The target is a putative nucleic acid-binding protein from Coriobacteriia.

Target sequence: MVVMDCSAVIEMCRNTQKGRALRQLLLEGEQVMAPDLLKIELRNVVWKYRRAGHLSEKEASLWIQTALGVVDSFVPSDVNIDEAYAEAVLREHPVYDMLYATLARRHACCLFTLDKRLVTVCQEMGVNCIEEVAL

Starting antibody Fv, numbered sequentially along each chain: VH: EVQLVQSGAEVKKPGSSVKVSCKASGYFLFPSYIHWVRQAPGQGLEWIGYINDQLDSLKYAQKFQGRVTLTSDKSTSTAYMELSSLRSEDTAVYYCARLFPLLGALDVWGQGTTVTVSS VL: DIQMTQSPSSLSASVGDRVTITCRASEHIDIFLSWYQQKPGKVPKLLIYNANKLEEGVPSRFSGSGSGTDFTLTISSLQPEDVATYYCQHYWNRTLTFGQGTRLEIK

Structure prediction before any mutation:
């Protein structure tokens, strides 16, 4: 089981070494978990690019549906929001990122993210947080 | 790994047509936009247009409107660019490339196809 | 239509120099700018997207900055293999627009 943030889910759609490695985890049957915050974050990303004219309405809907389909289980944010807030205060880091980090910690699993600041904060928290898979 | 492999070099006479192929191989998780870009000798990059037949979407640059036709064959994962009424100014390397919409960038490029238009 | 103007058109620098190339958009384009490297005889290669995001496999001496209308590609310490033409690119309403290119050579 792994936790993925929005950056990791989007990277799986790329032809990078990181994207290919993440897709390989899915093909090997690895379960993907995320806070339900991901549903909001992904829509905000797609909305930004739709405003920029990169996507039509039909295309935006397809991208959202496909990317959300990567996640096997969404965890309601109220499950770990208090822990995430405490960590955000302690580490002076946004609560949004701490939702992902504390979820991964609760399940003793990896968090995958392309956000290097988050990787650094996770090291301080003792969370196994990596931006790539070695395959 | 996603790759784009283009057809070989072509030598054409003025007034004729050329059709360049671009075969995609590898795993695609999302529908892909295939853009066409050309580069005349010693010149910069010039956008021609794009096709995405999974979404029935295509667009041509104004300069090429009426002379270019972009098509694709889903069964072979191959996109085609046909340019008609060729002139010496159309001598260029023609590239296909995959655009990833959530970057607005061409992250996978074909090897290029040299088209030479001479009498 | 948005125009992308690069400066300088060509540049000669020594190995180890800090090199800066600029790209100006005729309208505000937020962060939606990419940089490409094209080495002599090679196909273009994506270096940077979204103004400052480094593509996988690109050396860390490359960086991008800017937003709005003014953007910069920086090579912190020029290497011999960085001889290339560099292009900025904007994508909007499914239309690609390229800058005219900056040719970089070693003195």
């Amino acid at each position: 089981m792994v936790v993925m943030d929005c950056s990791a889910v989007i990277e799986m759609c790329r032809n990078t070494q990181k994207g290919r490695a993440l897709r390989q985890l899915l093909l090997e049957g690895e379960q993907v978990m995320a806070p339900d915050l991901l549903k909001i974050e992904l829509r905000n990303v797609v909305w930004k690019y739709r405003r920029a004219g990169h996507l039509s309405e039909k295309e935006a809907s397809l991208w959202i549906q496909t990317a959300l389909g990567v996640v096997d289980s969404f965890v309601p944010s109220d499950v770990n929001i208090d822990e995430a807030y405490a960590e955000a205060v302690l580490r002076e880091h946004p609560v949004y990122d701490m939702l992902y980090a504390t979820l991964a910690r609760r399940h003793a699993c990896c968090l995958f993210t392309l956000d290097k600041r988050l990787v650094t904060v996770c090291q301080e928290m003792g969370v196994n947080c990596i931006e790539e898979v070695a395959l | 790994e996603v790759q784009l492999v283009q057809s070989g070099a072509e030598v054409k006479k003025p007034g004729s047509s050329v059709k360049v192929s671009c075969k995609a191989s590898g795993y695609f998780l999302f529908p892909s936009y295939i853009h066409w870009v050309r580069q005349a000798p010693g010149q910069g990059l010039e956008w021609i247009g794009y096709i995405n037949d999974q979404l029935d979407s295509l667009k041509y640059a104004q300069k090429f409107q009426g002379r270019v036709t972009l098509t694709s064959d889903k069964s072979t994962s191959t996109a085609y660019m046909e340019l008609s009424s060729l002139r010496s100014e159309d001598t260029a390397v023609y590239y296909c490339a995959r655009l990833f919409p959530l970057l607005g960038a061409l992250d996978v490029w074909g090897q290029g196809t040299t088209v030479t238009v001479s009498s | 239509d948005i125009q992308m103007t690069q400066s300088p058109s060509s540049l000669s620098a020594s190995v180890g120099d800090r090199v800066t190339i600029t790209c100006r958009a005729s309208e505000h384009i937020d962060i939606f700018l990419s940089w490409y490297q094209q080495k002599p005889g090679k196909v273009p290669k994506l270096l940077i997207y979204n103004a400052n995001k480094l593509e996988e496999g690109v050396p860390s001496r490359f960086s991008g900055s800017g937003s709005g209308t003014d953007f910069t590609l920086t090579i912190s310490s020029l290497q011999p293999e960085d001889v290339a033409t560099y292009y900025c690119q904007h994508y909007w309403n499914r239309t690609l627009t390229f800058g005219q290119g900056t040719r970089l050579e070693i003195k």

All structures and effects on binding are computational predictions, not measurements.

## Step 1: VH 31 and VL 32

VH Pro31Thr with VL Phe32Arg is predicted to impair binding, so the starting design remains the incumbent. Pro31 lies against target Leu62, and Phe32 against target Tyr49, Ala52 and His54. The variant cannot be placed reliably, but arginine may suit this partly aromatic patch less well than phenylalanine.

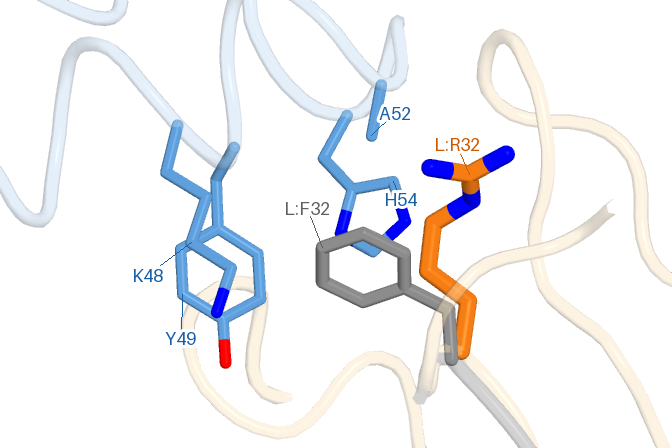
VL Phe32Arg is overlaid on the incumbent's pose near target Tyr49, Ala52 and His54, with the old side chain gray, the new orange and target residues blue. The close-ups each come from a single predicted structure, whose polar contacts are dashed; a bond that most other predictions lack is treated as absent in the text.

## Step 2: VL 56 and 91

Combining VL Glu56Thr and Tyr91Ser is predicted to impair binding. Thr56 touches target Lys18 and Leu114 but lacks glutamate's hydrogen bonds to the backbone of target Gln17 and Lys18. Ser91 trades ring packing against target His54 for another hydrogen bond. New contacts elsewhere apparently fail to compensate.

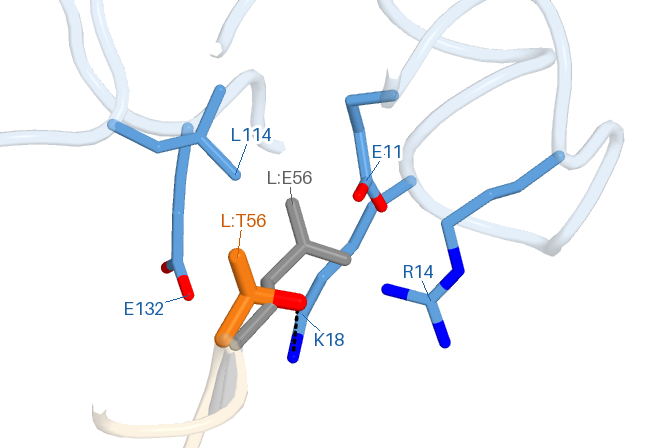
VL Glu56Thr appears near target Lys18 and Leu114, with the incumbent overlaid on the new pose.

## Step 3: VH 29 and VL 31

The pair VH Leu29Tyr and VL Ile31Leu is predicted to impair binding. Leu29 rests on target Met12, Cys13 and Arg23, whereas Ile31 has no consistent contact. Tyrosine may fit that surface poorly, although the variant's placement is too uncertain to tell.

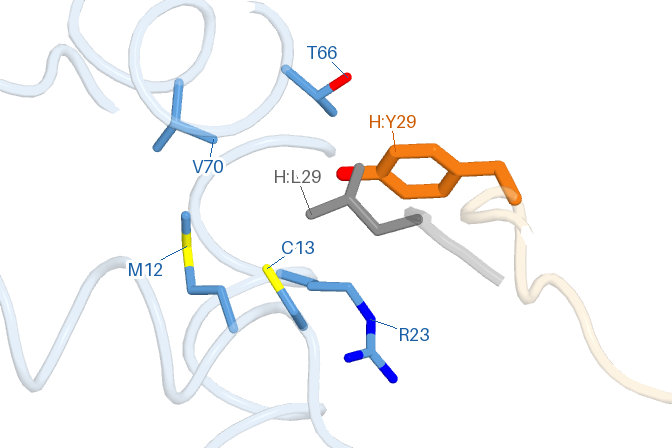
VH Leu29Tyr is overlaid on the incumbent's pose beside target Met12, Cys13 and Arg23.

## Step 4: VH 31, 55 and 57 with VL 31

Together, VH Pro31Thr, Leu55Arg and Ser57Phe and VL Ile31Asn are predicted to impair binding. Thr31 and Arg55 both lose contact with target Leu62, and Arg55 also leaves target Glu59 despite their opposite charges. Phe57 reaches target Ser56, while Asn31 finds no steady partner. Lost hydrophobic packing around Leu62 is a plausible cause.

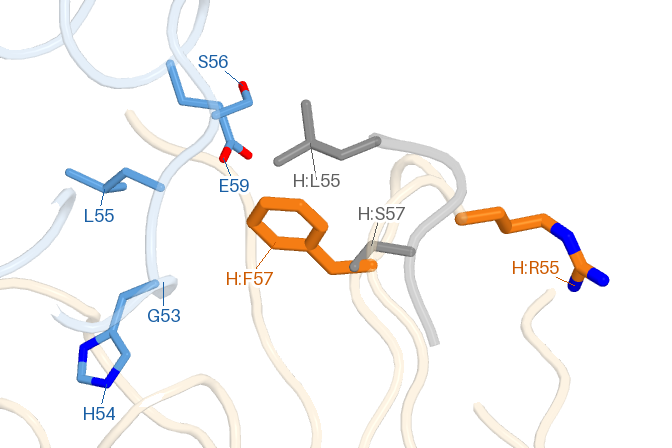
VH Leu55Arg and Ser57Phe appear near target Ser56 and Glu59, with the incumbent overlaid on the new pose.

## Step 5: VH 102 and VL 93

VH Leu102Tyr with VL Asn93Leu is predicted to impair binding severely. Leu102, in CDR-H3, sits against target Ile10 and Tyr49, where a larger, more polar ring may not fit. Asn93 bonds to target Gly53 backbone to backbone, which leucine could in principle also do. No dependable pose emerges to test either idea.

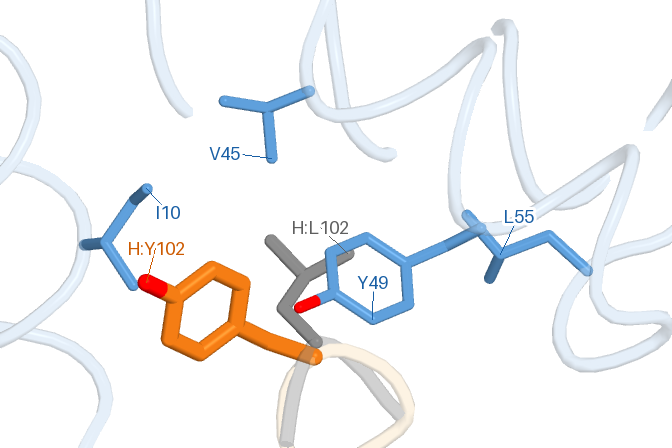
VH Leu102Tyr is shown with target Ile10, Val45, Tyr49 and Leu55.

## Step 6: VH 29 and 104

For VH Leu29His with Gly104Glu, the prediction is greatly impaired binding. Histidine brings polarity to the contact with target Met12 and Cys13, and glutamate adds bulk and charge where glycine only grazes target His54. Either could be disruptive, but the new contacts remain unresolved.

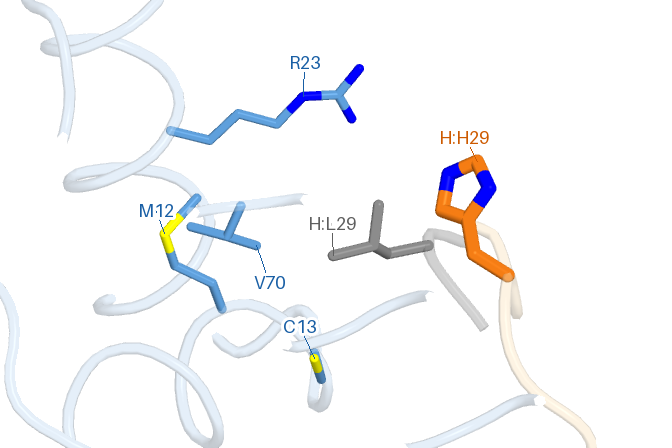
VH Leu29His is shown with target Met12, Cys13, Arg23 and Val70.

## Step 7: VH 29 and 33

VH Leu29Ile and Tyr33Trp are jointly predicted to impair binding. Isoleucine reshapes the side chain facing target Cys13, and tryptophan lacks the hydroxyl with which Tyr33 can bond to target Glu59. Without a reliable pose, both explanations are tentative. The starting design is still the incumbent.

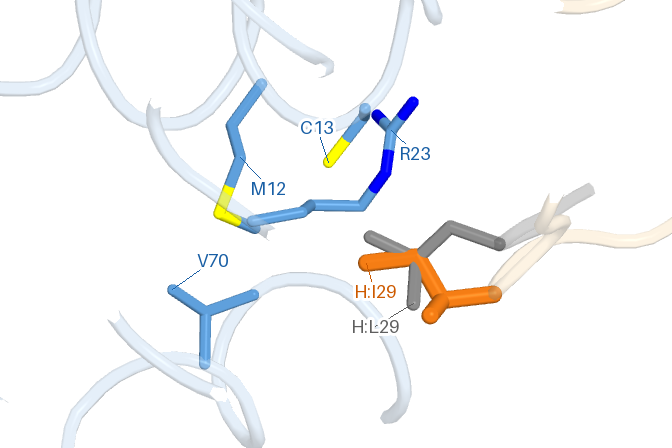
VH Leu29Ile is shown with target Met12, Cys13, Arg23 and Val70.

## Step 8: VH 101 and 107

VH Pro101Leu with Asp107Glu is predicted to improve binding greatly, and both changes are carried forward. Leu101 keeps contact with target Leu55 and exchanges target Trp63 for Glu59. The backbone hydrogen bond to target His54 passes from position 101 to VH Leu102, which also gains packing against target Val46. Removing proline may let the loop settle differently.

Glu107 preserves the salt bridge to target Arg14 and adds packing and a hydrogen bond to the backbone of target Asn15, plausibly through its longer reach.

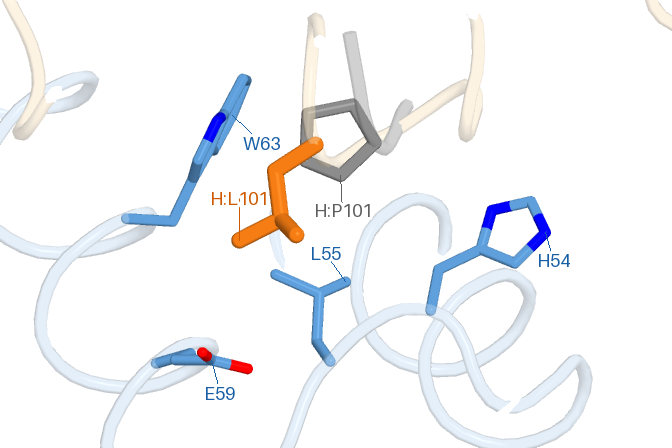
VH Pro101Leu is shown with target His54, Leu55, Glu59 and Trp63.

## Step 9: VH 54 and 107

Pairing VH Gln54Glu with the reversion Glu107Asp is predicted to impair binding, so the step 8 design stays. Position 54 has no steady contact in either form. Asp107 still pairs with target Arg14 but loses target Asn15. This supports the value of glutamate's length, though the added charge at 54 may also matter.

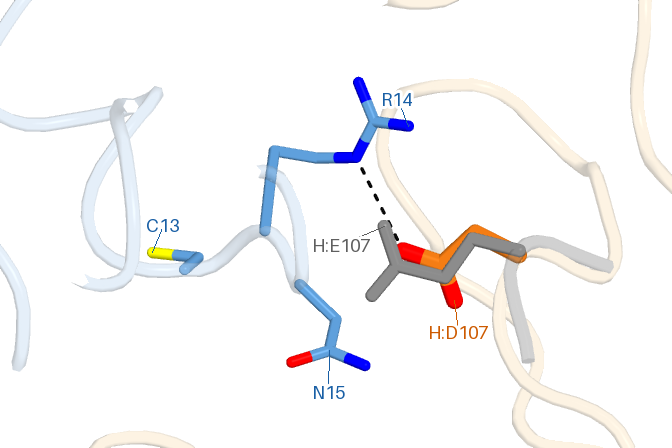
VH Glu107Asp is shown with target Cys13, Arg14 and Asn15.

## Step 10: VH 103 with VL 31, 52 and 94

VH Leu103Phe with VL Ile31Glu, Asn52Asp and Arg94Lys is predicted to improve binding, and all four enter the incumbent. The larger Phe103 retains target Arg14 and Tyr49 and also reaches Ile10. Glu31 and Lys94 form salt bridges with target Lys48 and Glu59, respectively, from positions that had no steady contact in the previous incumbent. Position 52 stays unengaged. The contributions of packing and charge pairing cannot be separated.

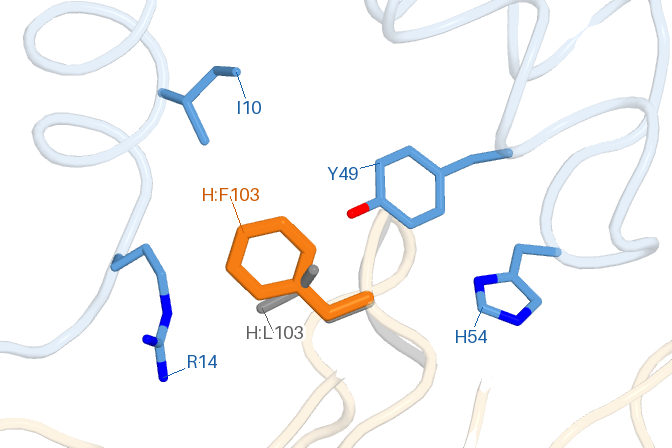
VH Leu103Phe is shown with target Ile10, Arg14, Tyr49 and His54.

## Step 11: VH 105 and VL 30

With VH Ala105Val and VL Asp30Glu, binding is predicted to improve, and both changes are kept. Position 105 has no consistent target contact before or after, and Glu30 merely brushes target Arg51. Elsewhere, VH Leu29 gains target Val70. These contacts do not clearly explain the gain.

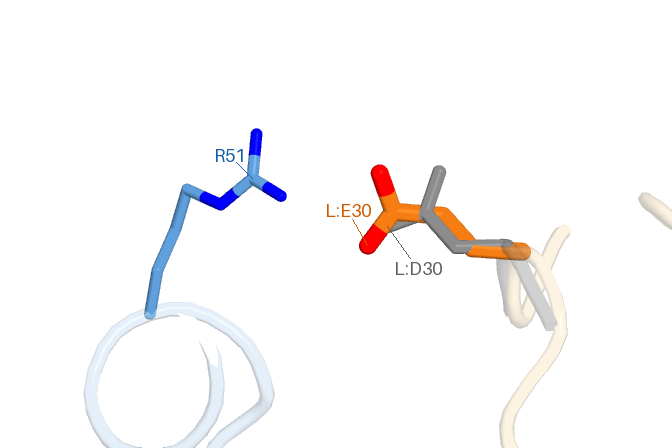
VL Asp30Glu is shown with target Arg51.

## Step 12: VH 33 and 102 with VL 31 and 55

The set VH Tyr33Asp and Leu102Pro with VL Glu31Arg and Glu55Leu is predicted to impair binding severely. Asp33 replaces a hydrogen bond to target Glu59 with a nearby like charge. Pro102 keeps target Tyr49 and Trp63 but loses Ile10 and Val46. Arg31 and Leu55 give up the VL salt bridges to target Lys48 and Arg14. Poorer packing and charge matching probably both contribute.

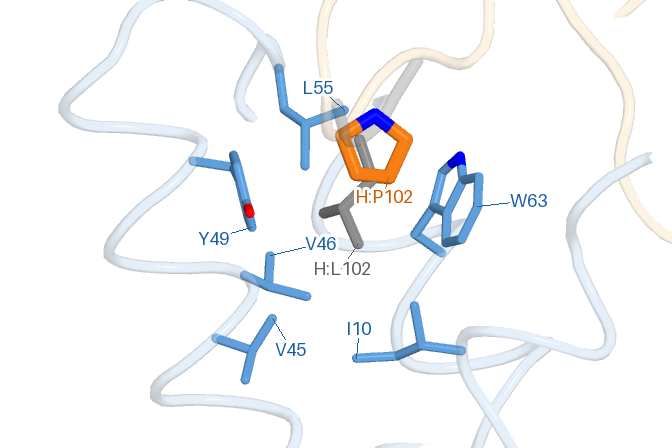
VH Leu102Pro is shown with target Ile10, Val46, Tyr49 and Trp63.

## Step 13: VH 29 and 103

VH Leu29Tyr with Phe103Ile is predicted to impair binding. Tyr29 retains leucine's contacts and adds target Arg23, whereas Ile103 loses target Ile10 and Arg14 and keeps only Tyr49. The shorter reach at 103 is a likely cost, although Tyr29 also accompanies the predicted decline in step 3.

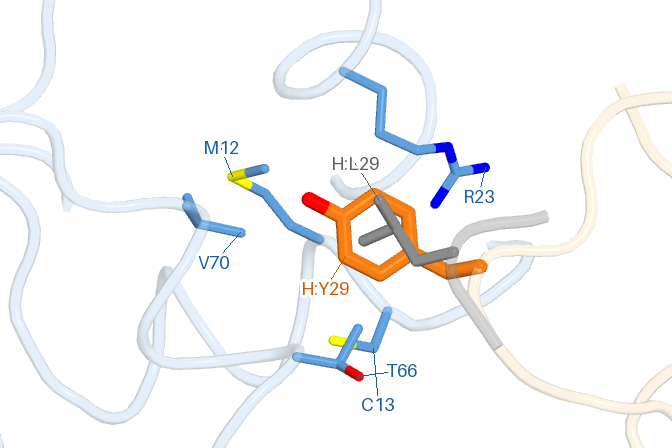
VH Leu29Tyr is shown with target Cys13, Arg23, Thr66 and Val70.

## Step 14: VH 29, 31 and 104 with VL 91

For VH Leu29Glu, Pro31Ala and Gly104Pro with VL Tyr91His, greatly impaired binding is predicted. Glu29 leaves target Cys13, Thr66 and Val70, Ala31 scarcely reaches target Leu62, and VH Phe30 and Phe100 lose target Trp63. Pro104 gains packing against target Tyr49 and His54, and His91 hydrogen-bonds to the latter, but the hydrophobic losses appear to dominate.

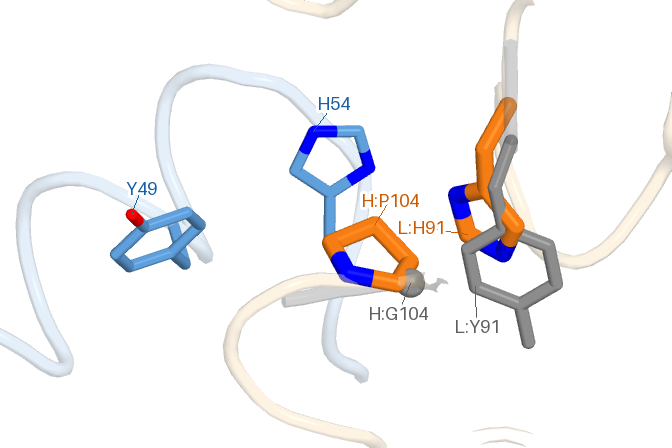
VL Tyr91His and VH Gly104Pro are shown with target Tyr49 and His54.

## Final design and target preferences

The best design is the incumbent from step 11, predicted to bind far better than the start. It carries VH Pro101Leu, Leu103Phe, Ala105Val and Asp107Glu, and VL Asp30Glu, Ile31Glu, Asn52Asp and Arg94Lys.

Final sequence: VH: EVQLVQSGAEVKKPGSSVKVSCKASGYFLFPSYIHWVRQAPGQGLEWIGYINDQLDSLKYAQKFQGRVTLTSDKSTSTAYMELSSLRSEDTAVYYCARLFLLFGVLEVWGQGTTVTVSS VL: DIQMTQSPSSLSASVGDRVTITCRASEHIEEFLSWYQQKPGKVPKLLIYNADKLEEGVPSRFSGSGSGTDFTLTISSLQPEDVATYYCQHYWNKTLTFGQGTRLEIK

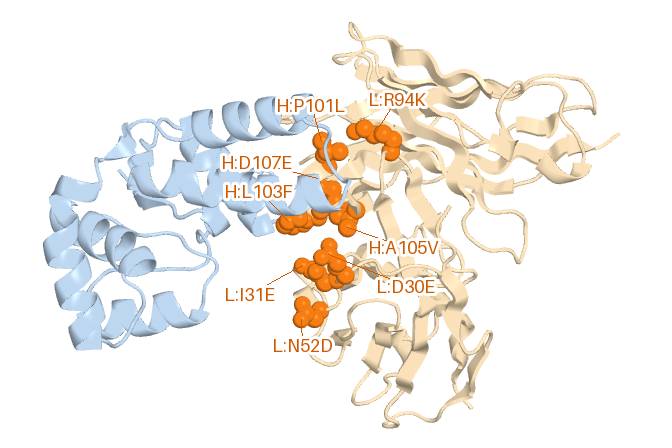
The final complex is shown with the target pale blue, the binder pale orange and side chains that differ from the start as orange spheres.

Because changes always come in groups, preferences at single positions are inferences. The predictions favor a hydrophobic CDR-H3, with VH Phe100, Leu101, Leu102 and Phe103 covering target Ile10, Val46, Tyr49, Leu55 and Trp63. Nonpolar VH Leu29, Phe30 and Pro31 extend this cover over target Cys13, Leu62 and Val70, while aromatic VL Phe32 and Tyr91 meet target Tyr49 and His54.

Around this core, they favor complementary polar groups: glutamates at VH 107 and VL 55 for target Arg14, glutamate at VL 31 for target Lys48, and VL Lys94 and VH Tyr33 for target Glu59. VH Glu107 and VL Glu56 are also long enough to bond to the target backbone at Asn15, Gln17 and Lys18.

The predictions disfavor replacing VH Leu29, Pro31, Leu102 or Gly104, shortening VH 103 or 107, removing salt bridges, and placing an acid beside target Glu59.